Designing a minibinder for a bacterial acyltransferase

The target is a bacterial acyltransferase, with this sequence: MGPISIGSGTLITGYVSVTDIEHAYHAIDVPILEQPSVWKETRIGRNCFLGMGARVQAGTILGDGCIVGANAVVRGEFPPYSVIVGAPGRVVKRYTPESGTWQRVASTHSIESSS

The starting minibinder, our first baseline, is: QRSRRARPSNARAPAYVFRRGDRVLLLIRVPPYGLNIPNDLRPMQNRDELRLERRDGESIVTLGALTVRFDADGYVLSARDGDAPVTVEEIRLQ

The predicted pose of the binder on its target:
């Protein structure tokens, strides 16, 4: 039953929306309004921060301790301790408990072009 | 439990504040497609897990001992915080 859950300690600021439903769109011969709604479980972990205006789209799974930047549009699964910004939301930093620090995430494009 | 009159197709349910005394327990709007935190400059931090479940045309929000039922359009049907009284107020959105 496509529920929403938001773990304890999560700080939510204004204009945040979390959705658990979206319209199907895959039948190109069928108007979108005539396609069925799809329910998806949306989970937000403990001790997250949801910046002002963040949009957490249906089916998103955020691990514990994630930081969502203001106005980010977030869809998909994100590991714990991720800083996520932009639309579409992308991880730009990760905290590793082993190192005890927040580290910038290397861009895939940076990896392809150099080191 | 209070019923609400039907609204035009573009109408939307208000946001609500749920209080015990001076303490805000929850600030939320529950449209048919999810939940929204209204334009309130005060951040909301949940000490317990917040859940939204949908059953039989209703949405049920739980947060600790607080349980709030909403109709399919997002209007409050009932609210309880264990055995304690809960004040329910509509918020004017900017």
């Amino acid at each position: 039953m496509g529920p929403i859950s938001i773990g304890s300690g999560t700080l939510i600021t204004g204009y945040v929306s979390v959705t658990d439903i979206e319209h199907a769109y895959h039948a190109i011969d069928v108007p979108i309004l005539e396609q069925p709604s799809v329910w998806k479980e949306t989970r937000i972990g403990r001790n997250c921060f949801l910046g002002m205006g963040a949009r957490v789209q249906a089916g998103t799974i955020l691990g514990d301790g994630c930081i969502v930047g203001a106005n980010a549009v977030v869809r998909g699964e994100f590991p714990p301790y991720s800083v996520i910004v932009g639309a579409p939301g992308r991880v730009v930093k990760r905290y590793t408990p082993e190192s005890g620090t927040w580290q910038r995430v290397a861009s895939t494009h940076s990896i392809e072009s150099s080191s | 439990q209070r019923s609400r009159r039907a609204r035009p197709s573009n109408a939307r349910a208000p946001a609500y504040v749920f209080r015990r005394g001076d303490r805000v327990l929850l600030l939320i709007r529950v449209p048919p497609y999810g939940l929204n935190i209204p334009n309130d400059l005060r951040p909301m931090q949940n000490r317990d897990e917040l859940r939204l479940e949908r059953r039989d045309g209703e949405s049920i929000v739980t947060l600790g001992a607080l349980t709030v039922r909403f109709d399919a359009d997002g209007y409050v049907l009932s609210a309880r915080d264990g055995d304690a009284p809960v004040t329910v107020e509509e918020i004017r959105l900017q």

Every structure here is computed, and every gain, loss or tie in binding is a prediction rather than a measurement.

Does changing the binder's tyrosine 33 to phenylalanine leave predicted affinity intact? Yes, it is about the same, and the baseline stays. This loop residue hydrogen-bonds to the target's Asp20, backbone to backbone, so the bond needs no hydroxyl. Phe33 keeps it and also rests against the target's Thr19, to no clear benefit.

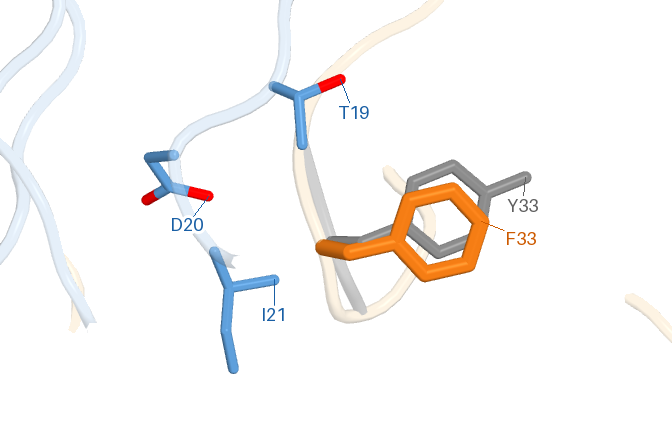
Tyrosine 33 to phenylalanine near Thr19, Asp20 and Ile21, with the old side chain gray, the new one orange and the target's residues blue. Only one of the repeated predictions is pictured each time, with dashes for its possible hydrogen bonds; the text goes by what most predictions agree on, which may be fewer bonds.

Would skipping a design with phenylalanine 18 to leucine, aspartate 40 to valine and threonine 67 to valine mean missing a better binder? No, predicted binding is similar, so the baseline stands. Strand positions 18 and 67 make no lasting contact with the target before or after, and loop position 40 loses only a faint touch on the target's Gly14. Elsewhere, the binder's Arg51 settles against the target's Ser5.

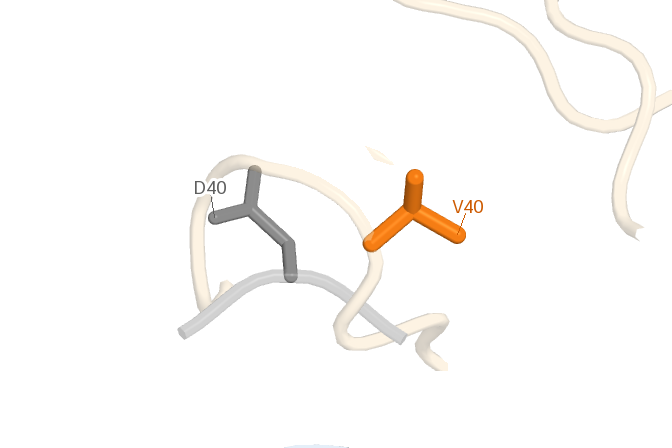
Aspartate 40 to valine, with no target residue close enough to draw.

Is a design with arginine 47 to isoleucine, glutamate 49 to arginine and leucine 52 to isoleucine an upgrade or a downgrade? A large predicted downgrade, and it is set aside. Loop positions 47 and 49 only graze the target around Ser8, before and after. In the adjoining strand, Ile52 keeps leucine's backbone bond and packing with the target's Ile4. Such small contact changes don't explain the loss.

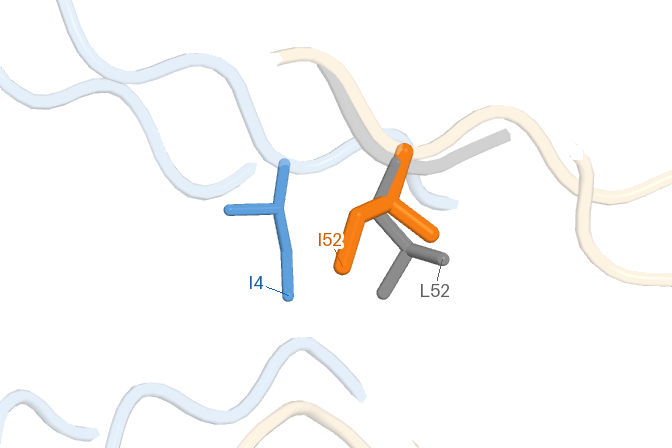
Leucine 52 to isoleucine beside the target's Ile4.

Does affinity survive aspartate 48 to histidine, leucine 52 to proline and arginine 54 to serine? No, predicted binding falls sharply, and the model finds no convincing way to dock this design. Asp48 only skims the target, but Leu52 pairs its backbone with the target's Ile4, and Arg54 forms a salt bridge with the target's Asp20 while lying against Trp39. Proline lacks a backbone amide hydrogen and disrupts strands, and serine cannot make a salt bridge. Either could be responsible.

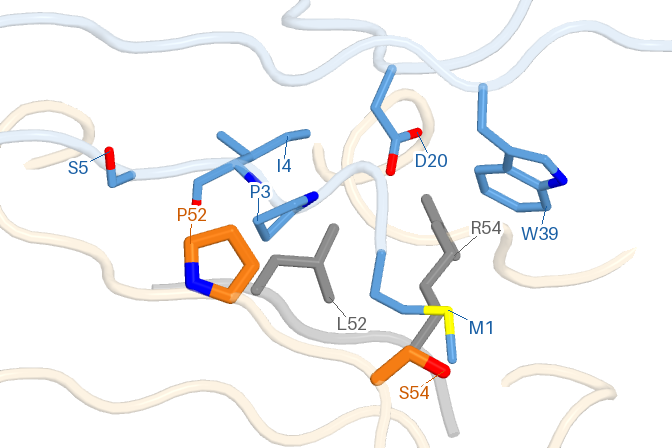
Arginine 54 to serine and leucine 52 to proline, laid onto the baseline's pose near the target's Ile4, Asp20 and Trp39.

If we pass over leucine 35 to glutamine, asparagine 39 to arginine and aspartate 48 to asparagine, made together, do we miss a better binder? No, this design is predicted to be far worse, with no reliable bound structure. In the baseline, Leu35 reaches from a strand into the target's Ile4, Ile6 and Val18, while Asn39 leans on the target's Tyr15 and Asp48 is peripheral. A polar glutamine probably suits that greasy patch poorly, though the other replacements may contribute.

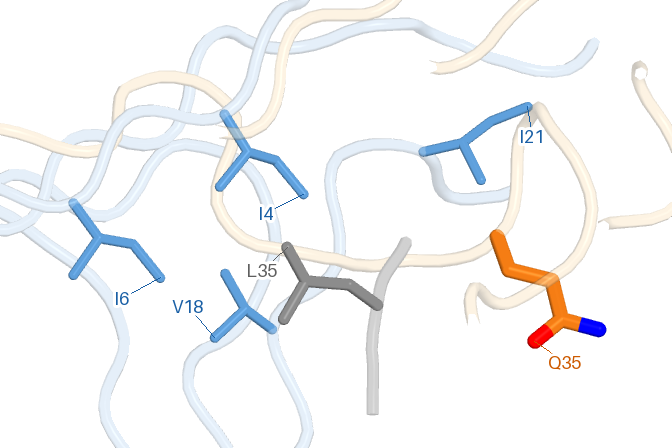
Leucine 35 to glutamine, laid onto the baseline's pose near the target's Ile4, Ile6 and Val18.

Is isoleucine 37 to alanine a step up or down? A long step down in predicted binding, with no trustworthy placement on the target. Ile37 sits in the same strand as Leu35, packing against the target's Ile12 and making backbone bonds with Tyr15 and Val16. Alanine could still make those bonds, so the likely losses are hydrophobic bulk and isoleucine's preference for strands. The baseline keeps Ile37.

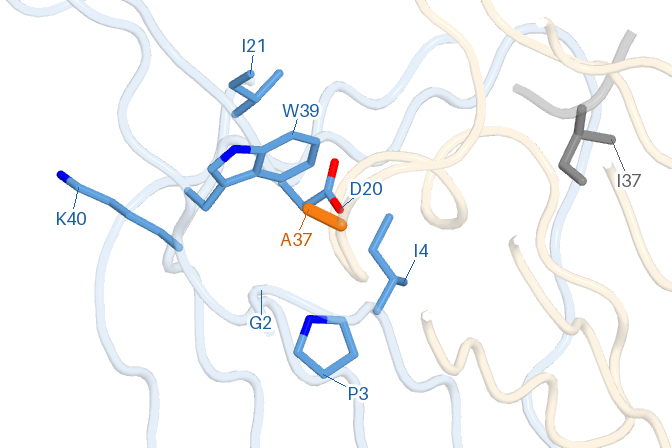
Isoleucine 37 to alanine, laid onto the baseline's pose, with target residues including Ile4, Asp20, Ile21 and Trp39.

Does tyrosine 33 to aspartate leave affinity unchanged? No, predicted affinity actually increases, and this design becomes the baseline. Asp33 retains the backbone bond to the target's Asp20 and adds contact with Ile21. A short side chain may fit this loop better than either aromatic ring, but the contacts don't fully explain why an acid is favored so near another acid.

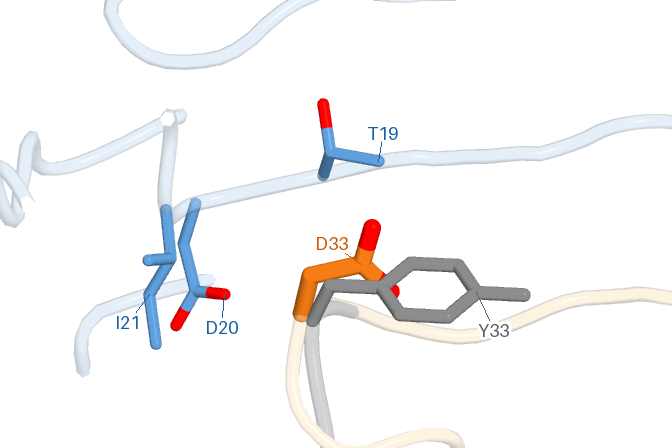
Tyrosine 33 to aspartate beside the target's Thr19, Asp20 and Ile21.

Would leaving out arginine 54 to leucine cost us a better binder? No, predicted binding declines steeply, so arginine stays. In the current baseline, Arg54 packs against the target's Pro3 and forms the salt bridge with Asp20. Leu54 loses the bridge and hardly reaches Pro3, and a new contact between the binder's Asn36 and the target's Ser17 does not compensate. This lone replacement suggests that arginine's charge and reach matter here.

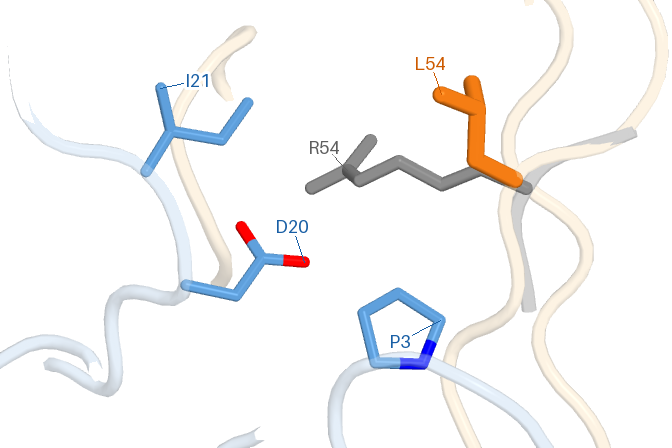
Arginine 54 to leucine near the target's Pro3, Asp20 and Ile21.

Do serine 9 to alanine, asparagine 36 to glutamine and asparagine 46 to leucine add up to an upgrade or a downgrade? A predicted upgrade, and all three enter the baseline. Position 9 has no regular contact with the target either way. The longer Gln36 rests on the target's Ser17, which asparagine only brushed. In a neighboring strand, Leu46 keeps the backbone bonds to the target's Gly9 and Thr10 and adds packing against Ile6 and Ile12. Covering those hydrophobic side chains is a plausible source of the gain, but no design tests it alone.

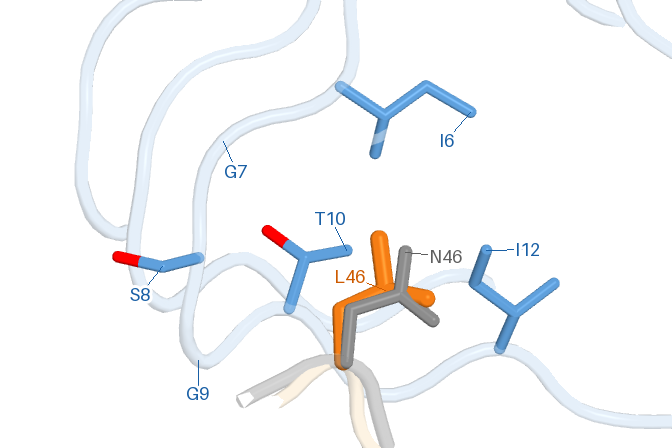
Asparagine 46 to leucine among the target's Ile6, Gly9, Thr10 and Ile12.

Does affinity hold with glutamine 36 to methionine, aspartate 40 to glycine and glutamate 49 to glutamine? Yes, the prediction hardly moves, and the baseline is unchanged. Met36 loosens the contact with the target's Ser17, Gly40 loses the light touch on Gly14, and Gln49 skims Ser5 through Ser8 as glutamate does. This hints that Gln36's packing is not essential.

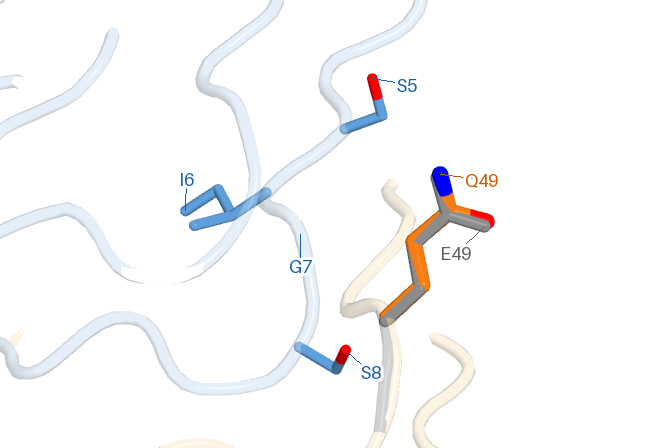
Glutamate 49 to glutamine alongside the target's Ser5, Ile6, Gly7 and Ser8.

Would we overlook a better binder by dropping arginine 51 to tyrosine? No, it is predicted to bind about as well, and it is not carried forward. At this strand position, arginine only grazes the target's Pro3 through Ser5. Tyrosine packs against Met1 and Ser5, and the binder's Glu49 also moves against the target's Gly7. Extra contact here does not translate into a clear gain.

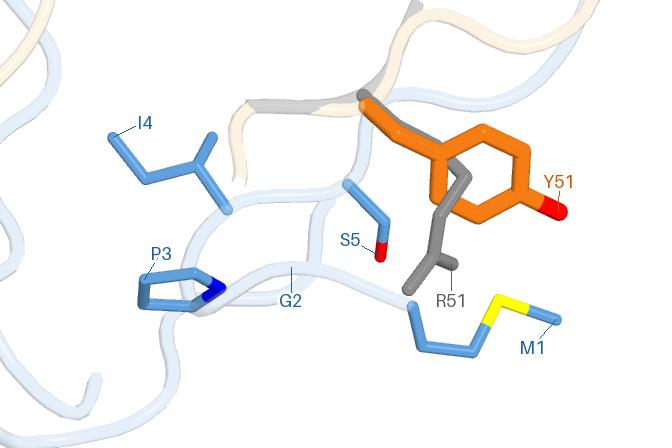
Arginine 51 to tyrosine near the target's Met1, Pro3, Ile4 and Ser5.

Is methionine 44 to tryptophan an upgrade or a downgrade? Neither, the prediction is a sideways move, and Met44 stays. Both residues make a backbone bond from this strand to the target's Ile12, and tryptophan also lays its ring against that residue. The position seems to contribute mainly through its backbone.

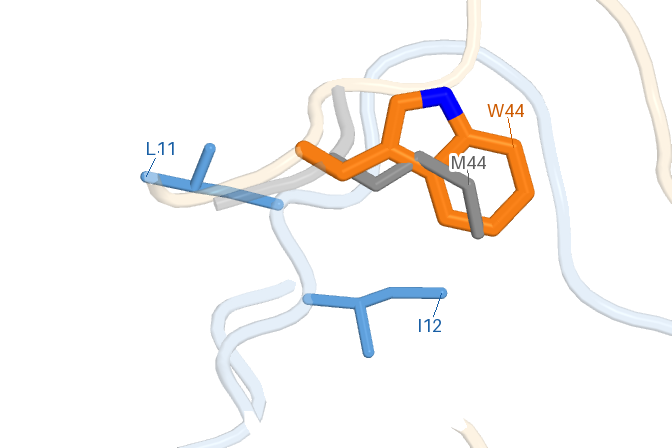
Methionine 44 to tryptophan beside the target's Leu11 and Ile12.

Does leucine 35 to valine preserve affinity? Yes, predicted affinity is intact, though the baseline retains leucine. The shorter valine no longer packs against the target's Ile4, but keeps both the packing and the backbone bond with Val18. Valine is hydrophobic and comfortable in strands, so together with the glutamine design, this suggests that nonpolar character matters more here than exact length.

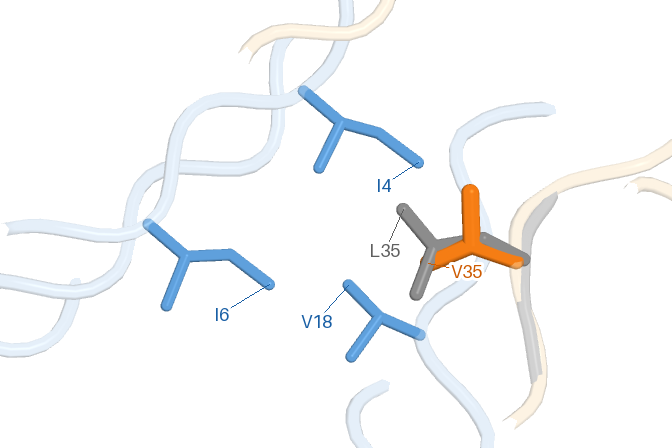
Leucine 35 to valine facing the target's Ile4, Ile6 and Val18.

Would discarding a design with asparagine 39 to histidine, aspartate 40 to isoleucine and aspartate 48 to glutamine lose us a better binder? No, predicted binding is level with the baseline, which stays. Faint loop contacts become firmer, with His39 on the target's Tyr15 and Ile40 on Thr13 and Gly14, and the binder's Pro38 gains a backbone bond to Tyr15. Gln48 remains on the fringe. The closer fit brings no evident net reward.

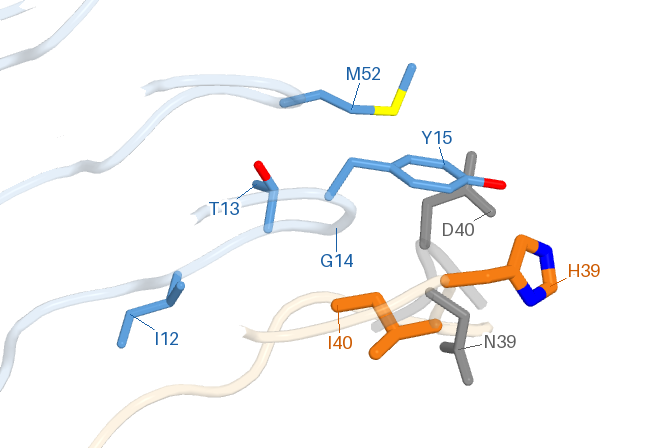
Aspartate 40 to isoleucine and asparagine 39 to histidine near the target's Thr13, Gly14 and Tyr15.

Is asparagine 39 to alanine a move up or down? Neither, as predicted binding stays about the same, and so does the baseline. Ala39 sits against the target's Tyr15, which Asn39 now only brushes. With asparagine, histidine and alanine all tolerated, this loop position appears to need no particular polar group.

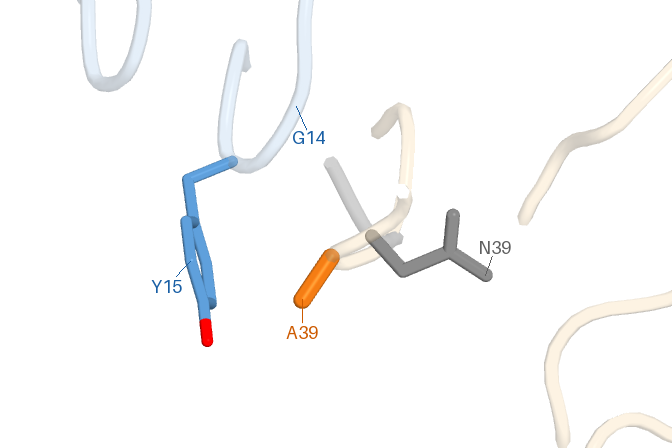
Asparagine 39 to alanine beside the target's Gly14 and Tyr15.

Does affinity withstand aspartate 33 to glutamate, glutamate 49 to lysine and leucine 50 to isoleucine? No, the predicted drop is large, and no dependable complex emerges. In the baseline, Asp33 meets the target's Asp20 and Ile21, Glu49 lies lightly along Ser5 through Ser8, and the strand residue Leu50 both bonds to and packs against the target's Ile6. A longer acid or a differently branched side chain might upset that fit. This is also the second design with a positive charge at 49 to fare badly, but neither isolates it.

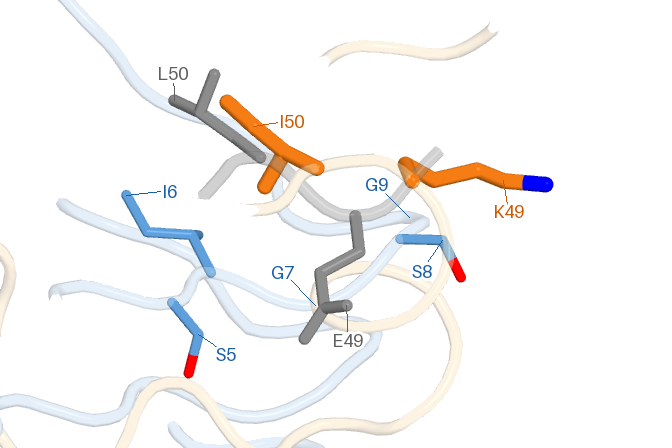
Leucine 50 to isoleucine and glutamate 49 to lysine, laid onto the baseline's pose along the target's Ser5 through Gly9.

The best design overall carries serine 9 to alanine, tyrosine 33 to aspartate, asparagine 36 to glutamine and asparagine 46 to leucine. It is predicted to bind far better than the starting design, with a confidently modelled interface.

Its sequence is: QRSRRARPANARAPAYVFRRGDRVLLLIRVPPDGLQIPNDLRPMQLRDELRLERRDGESIVTLGALTVRFDADGYVLSARDGDAPVTVEEIRLQ

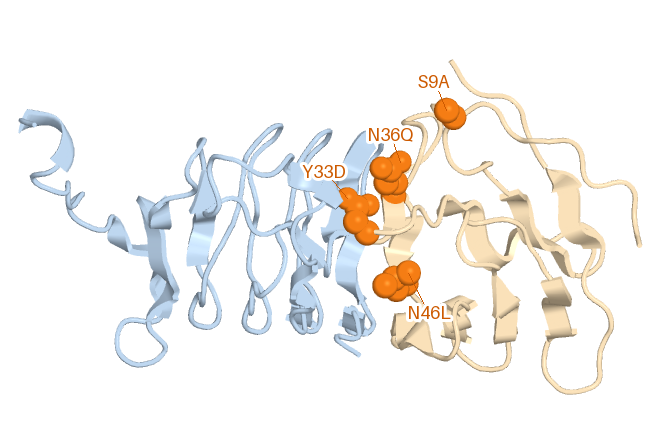
The final complex, with the target pale blue, the binder pale orange and the side chains that differ from the start as orange spheres.

For this target, the predictions favor binder strands that pair with its backbone and cover its hydrophobic side chains. Binder positions 35, 37, 44, 46, 50 and 52 supply that pairing. The favored side chains are leucine or valine at 35 against the target's Val18, isoleucine at 37 against Ile12 and, with less direct evidence, leucine at 46, 50 and 52 along Ile12, Ile6 and Ile4. Near the target's Asp20, the predictions favor arginine at 54 for the salt bridge and aspartate over an aromatic residue at 33. Binder positions 36, 39, 40, 44 and 51 tolerate some variety, with little reward for added contact alone.

The clearest things to avoid are shrinking Ile37 to alanine and giving up Arg54's salt bridge. Glutamine at 35, glutamate at 33, a positive charge at 49, isoleucine at 50 or 52 and proline at 52 also deserve caution, although each appears only alongside other replacements in designs predicted to bind much worse.